# Mutating a minibinder against a CHAD domain-containing protein

The target is a CHAD domain-containing protein from Pseudomonadota, or possibly one domain of it. Its binding site is mostly helical and rich in arginine.

Target sequence: MRLAEYTQRLSELARTVNRWLALAARLDVLRREKVALYAEEVAATLARAAANLATLEVYPNDRPALLSATRELGRIAGYVETIVATLEDHLDGRKRAGVKRRLEHLQPFDLEAAIREFGAFRHARRLASAEGYFRALADTLRA

The starting minibinder, of 79 residues: DEELLDILDDLEEEFLEELDRLAERLQEEFAKKHPQYSPEETRSIVWEMYADYFPAKSNEFQEYLEEVAKEWYRRKRRQ

All structures and outcomes here are computed predictions, so experiments might show something different.

The binder meets the site with two helices. Each mutant is made from the running best, initially the starting design, and its mutations are discarded unless stated otherwise. Residues belong to the binder unless marked as the target's.

## Serine 44 to alanine, proline 55 to glutamate, glutamine 62 to glutamate

On helix 2, Ser44 hydrogen-bonds to the backbone of target Met1, Pro55 grazes target Gln8 and Arg126, and Gln62 rests against target Arg15. The predicted interface is far better than the starting one, and this mutant becomes the running best.

The new residues make only light contacts, and several interactions disappear, so contacts do not explain the gain. Removing a helical proline and adding negative charge near target arginines may both help.

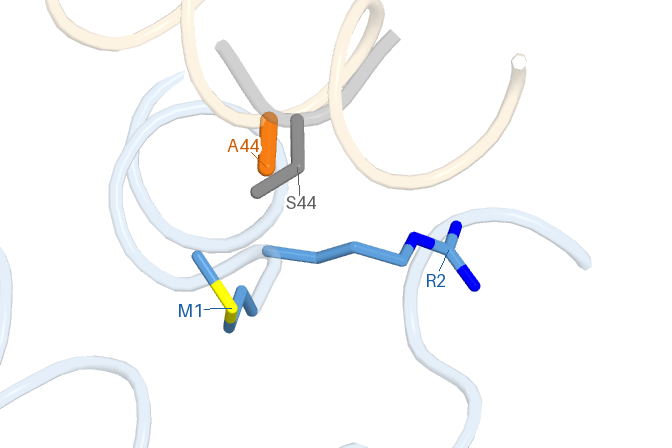
Serine 44 to alanine, with the old side chain gray, the new one orange, and target Met1 and Arg2 blue. Throughout, dashed lines are the polar contacts of just the one model drawn; the description keeps to bonds found in a majority of the models.

## Glutamate 12 to threonine

On helix 1, Glu12 hydrogen-bonds to target Thr16 and forms salt bridges with target Arg19 and Arg102. The mutant's affinity is estimated to be lower than that of the running best.

Thr12 makes only a hydrogen bond to target Arg19, which gains a bridge to Glu62 but loses its packing with Leu8. A short, neutral side chain probably cannot replace a carboxylate between arginines.

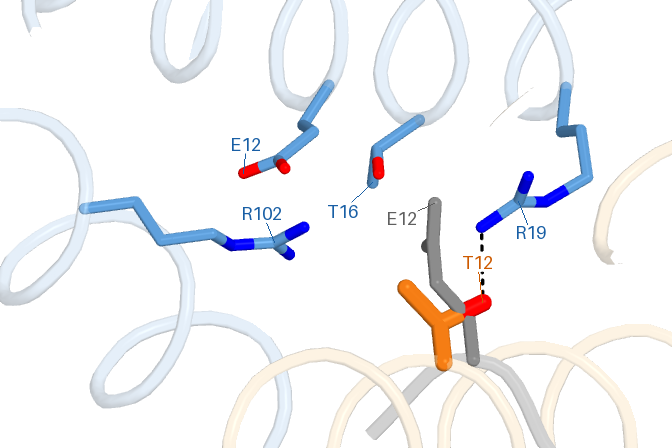
Glutamate 12 to threonine, with target Thr16, Arg19 and Arg102.

## Glutamate 13 to lysine, leucine 19 to valine, glutamate 48 to glutamine

On helix 1, Glu13 pairs with target Arg101, and Leu19 brushes target Gln8 and Glu12. On helix 2, Glu48 lies against target Ala4 and Phe118, bridges to target Arg122 and hydrogen-bonds to target His123. After these mutations, the binder is predicted to hold on far more loosely.

No reliable binding geometry emerges. Losing two arginine-facing acids is a plausible cause.

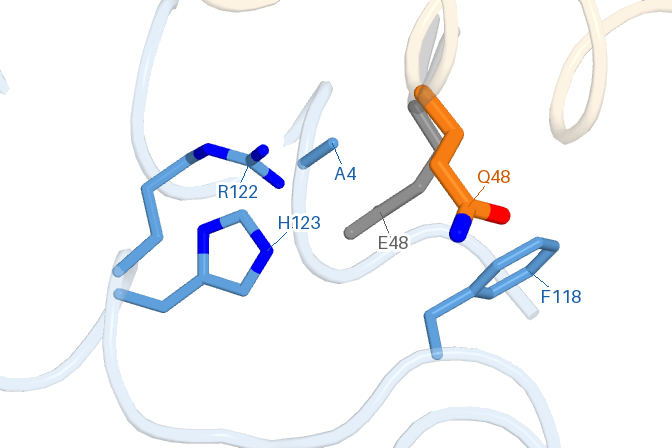
Glutamate 48 to glutamine, overlaid on the earlier pose, with target Ala4, Phe118, Arg122 and His123.

## Glutamate 12 to threonine, glutamate 48 to asparagine

Glu12 pairs with target Arg19 and Arg102, and Glu48 with target Arg122. When both are replaced, predicted affinity falls.

Thr12 only grazes target Thr16, and Asn48 keeps just the packing against target Phe118. The missing salt bridges probably account for the decline.

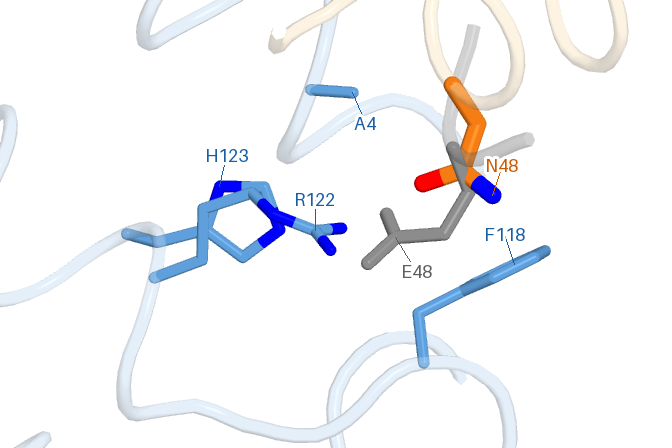
Glutamate 48 to asparagine, with target Ala4, Phe118, Arg122 and His123.

## Glutamate 41 to glutamine, lysine 57 to arginine

Neither of these helix 2 residues has a lasting contact with the target. The mutant is expected to show stronger binding, and it becomes the running best.

The replacements make no lasting contact either, but Ile45 now meets target Phe118 and Asp52 regains a bridge to target Arg126. The benefit appears indirect.

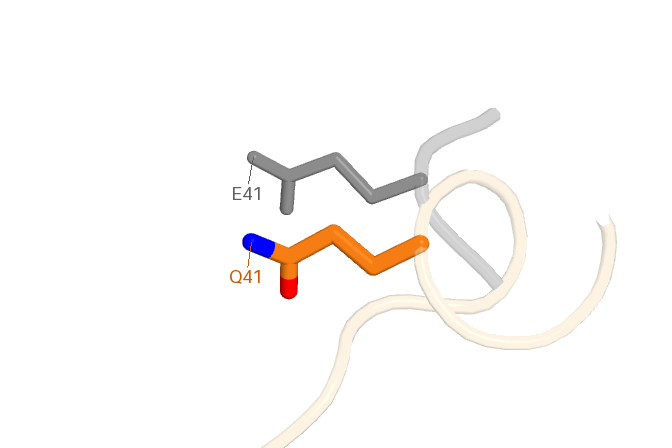
Glutamate 41 to glutamine, with no target residue close enough to draw.

## Glutamate 12 to threonine, tyrosine 53 to glutamate

Glu12 engages target Thr16 and Arg19, while Tyr53, on helix 2, has no regular partner. The modelled interface is worse than that of the running best.

Thr12 again loses the salt bridge to target Arg19, and Glu53 finds no partner. A new bridge from Glu13 to target Arg102 apparently fails to compensate.

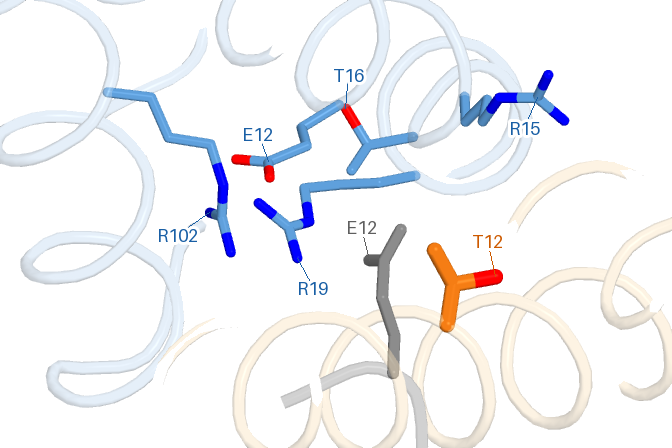
Glutamate 12 to threonine, with target Arg15, Thr16, Arg19 and Arg102.

## Leucine 5 to phenylalanine, glutamate 40 to glycine, aspartate 52 to valine

Leu5, on helix 1, nestles against target Arg19, Trp20 and Leu23. On helix 2, Glu40 skims target Met1, and Asp52 bridges to target Arg122 and Arg126. Affinity is estimated to be far lower than that of the running best.

The mutant cannot be placed with confidence. Crowding by phenylalanine, a helix loosened by glycine and the loss of Asp52's charge could each contribute.

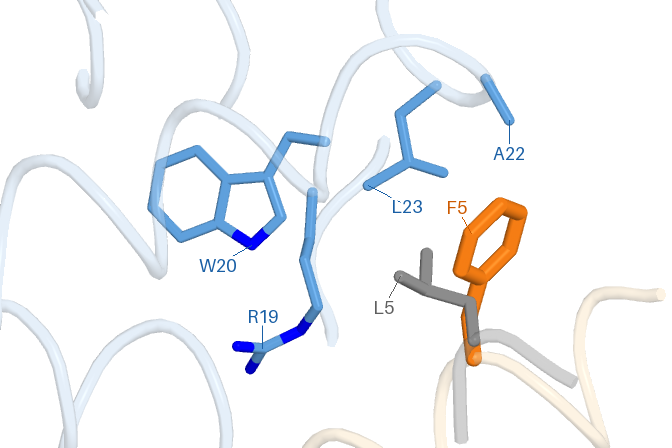
Leucine 5 to phenylalanine, with target Arg19, Trp20, Ala22 and Leu23.

## Lysine 33 to glutamate

Lys33, on helix 1, makes no persistent contact with the target. After this mutation, the binder is predicted to hold on more tightly, and it becomes the running best.

Glu33 also lacks a partner, while Glu62 settles against target Arg15 and Asn59 loses its hydrogen bond there. A more negative binder may suit this positive site even at a distance.

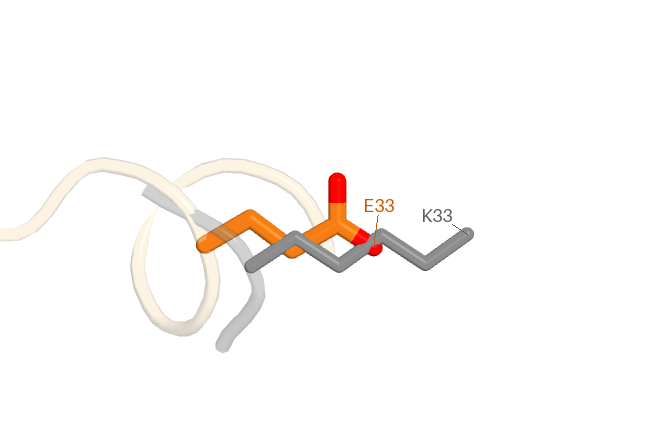
Lysine 33 to glutamate, with no target residue close enough to draw.

## Glutamate 40 to isoleucine, alanine 44 to serine, leucine 65 to asparagine

Along helix 2, Glu40 now has no regular partner, Ala44 rests on target Arg2, and Leu65 grazes target Arg19. With these mutations in place, predicted affinity falls sharply.

Ser44 adds a hydrogen bond to target Arg2, Ile40 and Asn65 gain nothing, and Asp9 loses its hydrogen bond to target Trp20. These modest shifts do not clearly explain so large a fall.

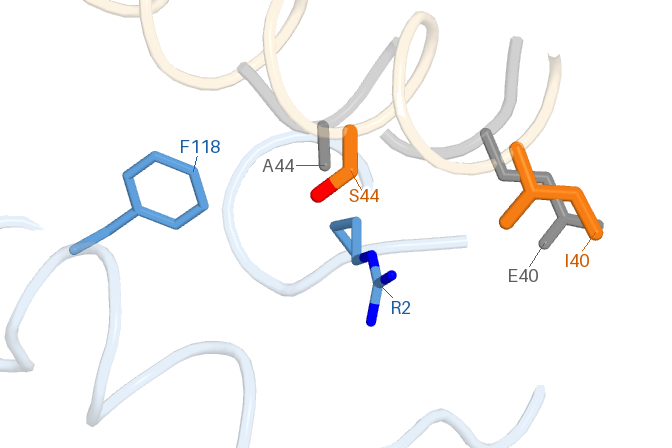
Alanine 44 to serine and glutamate 40 to isoleucine, with target Arg2 and Phe118.

## Glutamate 29 to lysine, glutamate 62 to methionine, alanine 69 to glutamine

Glu62 lies against target Arg15, whereas Glu29 (helix 1) and Ala69 (helix 2) have no lasting contacts. The mutant is expected to show far weaker binding than the running best.

Met62 keeps the packing and the others remain unengaged. The cause may instead be the shift toward positive charge.

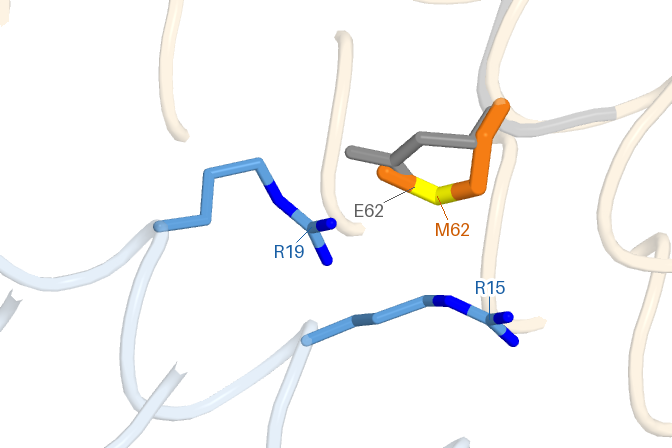
Glutamate 62 to methionine, with target Arg15 and Arg19.

## Glutamine 27 to lysine, alanine 44 to aspartate

Gln27, on helix 1, has no regular partner, and Ala44 sits against target Arg2. The predicted interface is far worse than that of the running best.

Asp44 only brushes target Met1 and Arg2, although Glu13 and Asn59 gain polar contacts. Poorer packing, aspartate's low helix preference or the added lysine could be responsible.

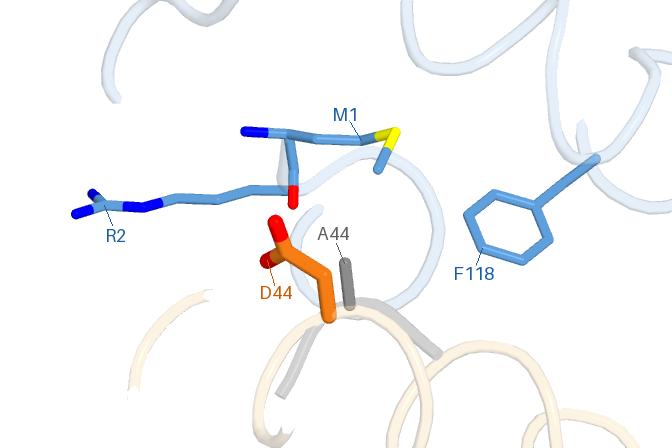
Alanine 44 to aspartate, with target Met1, Arg2 and Phe118.

## Arginine 43 to lysine, alanine 44 to serine

On helix 2, Arg43 bridges to target Glu5 near the like-charged target Arg9, and Ala44 touches target Arg2. The mutant's affinity is estimated to be far lower.

Lys43 keeps the bridge but approaches positive target Arg2, while Ser44 shifts to target Met1 and hydrogen-bonds to its backbone. Alanine may suit this helical position better than serine, though no mutant isolates that change.

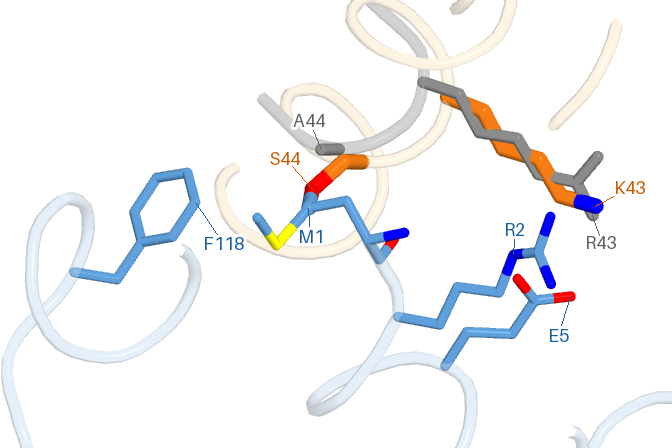
Alanine 44 to serine and arginine 43 to lysine, with target Met1, Arg2, Glu5 and Phe118.

## Aspartate 10 to glutamate, glutamate 62 to arginine

Asp10, on helix 1, pairs with target Arg94, and Glu62 lies against target Arg15. After these mutations, the modelled binder holds on far more loosely.

Glu10 preserves its bridge, but Arg62 puts a positive charge beside target Arg15. Repulsion there is the likelier cause.

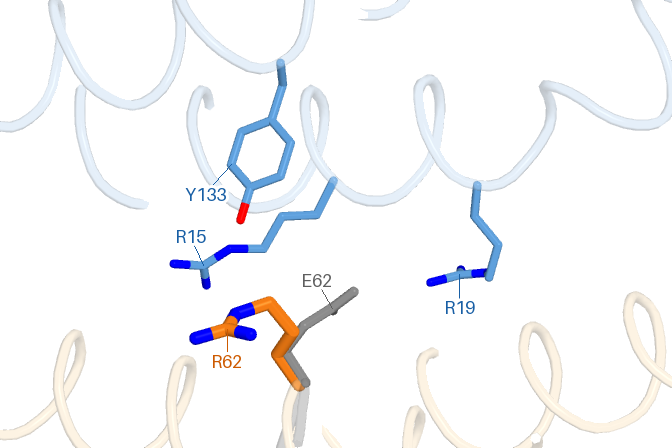
Glutamate 62 to arginine, with target Arg15, Arg19 and Tyr133.

## Aspartate 20 to lysine, alanine 44 to glutamate, serine 58 to tyrosine

Asp20, on helix 1, bridges to target Arg9. On helix 2, Ala44 meets target Arg2 and Ser58 hydrogen-bonds to target Gln8. When all three are replaced, predicted affinity falls steeply.

The binder's placement is too uncertain to assign contacts. Charge reversal beside an arginine and added bulk at two small positions are possible causes.

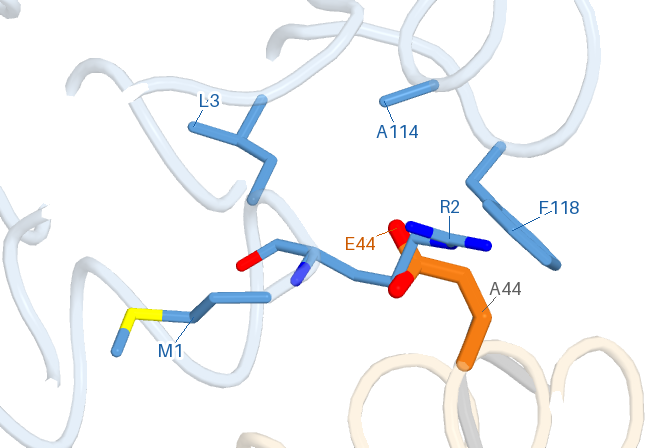
Alanine 44 to glutamate, overlaid on the earlier pose, with target Met1, Arg2 and Phe118.

## Phenylalanine 54 to methionine, glutamate 55 to leucine

On helix 2, Phe54 grazes target Gln8, and Glu55 now bridges to target Arg125 and Arg126. The mutant is expected to bind far more weakly than the running best.

Met54 keeps the light contact, and Leu55 lies against target Arg126 without either bridge. Glu12 also loses its bridge to target Arg102. Packing alone seems a poor substitute for charge pairing.

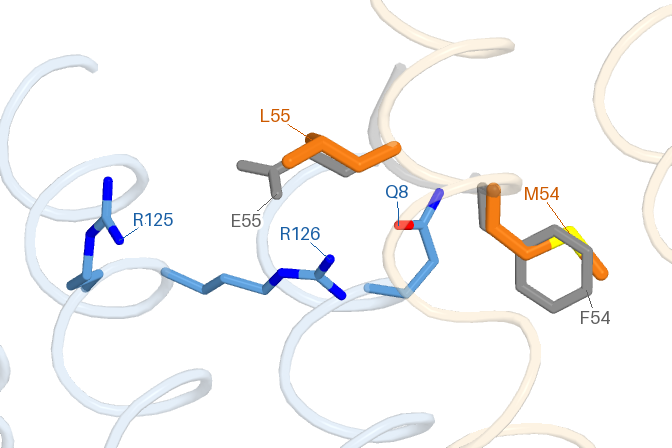
Glutamate 55 to leucine and phenylalanine 54 to methionine, with target Gln8, Arg125 and Arg126.

## Glutamate 12 to tyrosine, arginine 43 to tyrosine

Glu12 engages target Thr16, Arg19 and Arg102, and Arg43 pairs with target Glu5. The computed interface is far worse than that of the running best.

Tyr12 leans on target Arg19, while Tyr43 meets target Arg2 and hydrogen-bonds to target Glu5. The lost salt bridges probably outweigh these contacts and others gained elsewhere.

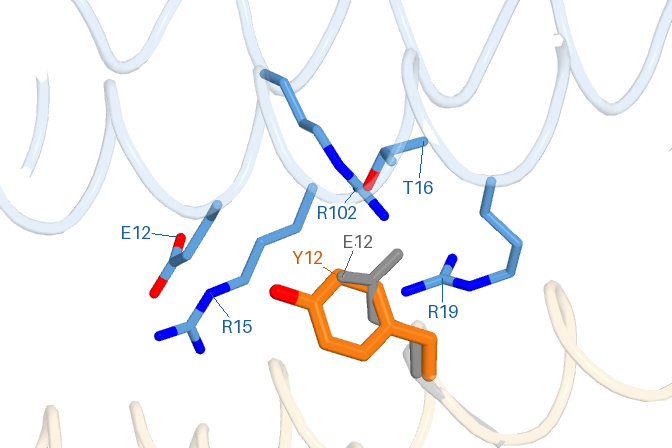
Glutamate 12 to tyrosine, with target Thr16, Arg19 and Arg102.

## Glutamate 48 to aspartate, glutamate 55 to phenylalanine

Glu48 contacts target Ala4, Phe118, Arg122 and His123, and Glu55 pairs with target Arg125 and Arg126. Affinity is estimated to be far lower than that of the running best.

Asp48 keeps only the bridge to target Arg122, which Asp52 loses, and Phe55 merely rests on target Arg126. Shorter reach at 48 and lost charge at 55 may both matter.

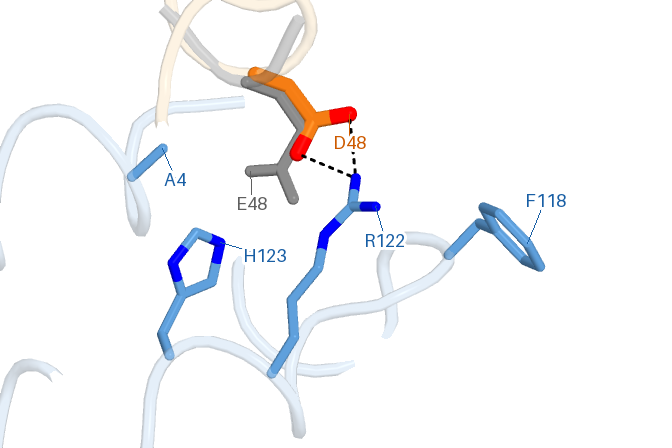
Glutamate 48 to aspartate, with target Ala4, Phe118, Arg122 and His123.

## The final design and what the target favors

The overall best arises from lysine 33 to glutamate and also carries Gln41, Ala44, Glu55, Arg57 and Glu62. It is predicted to bind far better than the start, with a confidently modelled interface.

Final sequence: DEELLDILDDLEEEFLEELDRLAERLQEEFAKEHPQYSPEQTRAIVWEMYADYFEARSNEFEEYLEEVAKEWYRRKRRQ

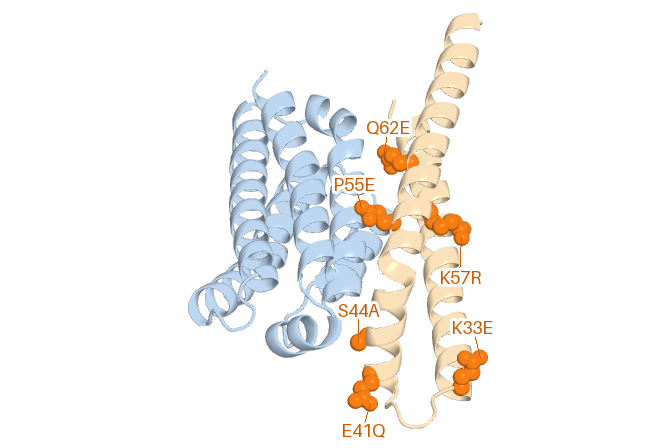
The final complex, with the target pale blue, the binder pale orange, and side chains that differ from the start as orange spheres.

The predictions favor acidic side chains facing the target's arginines. Glu12, between target Arg19 and Arg102, has the most direct support. Combined mutations also point to glutamate at 48, 55 and 62, facing target Arg122, Arg125/Arg126 and Arg15 respectively. Acids at 2, 6, 9, 10, 13, 20 and 52 extend the network, while Arg43 pairs with target Glu5 and Ser58 hydrogen-bonds to target Gln8.

Nonpolar packing comes from Leu5, Leu8, Leu16, Ile45, Trp47 and Ala51, mostly untested, and small alanine appears preferred at 44. The predictions disfavor adding positive charge, shortening Glu48, and trading salt bridges for neutral or bulky groups, though most of this evidence comes from mutations made together.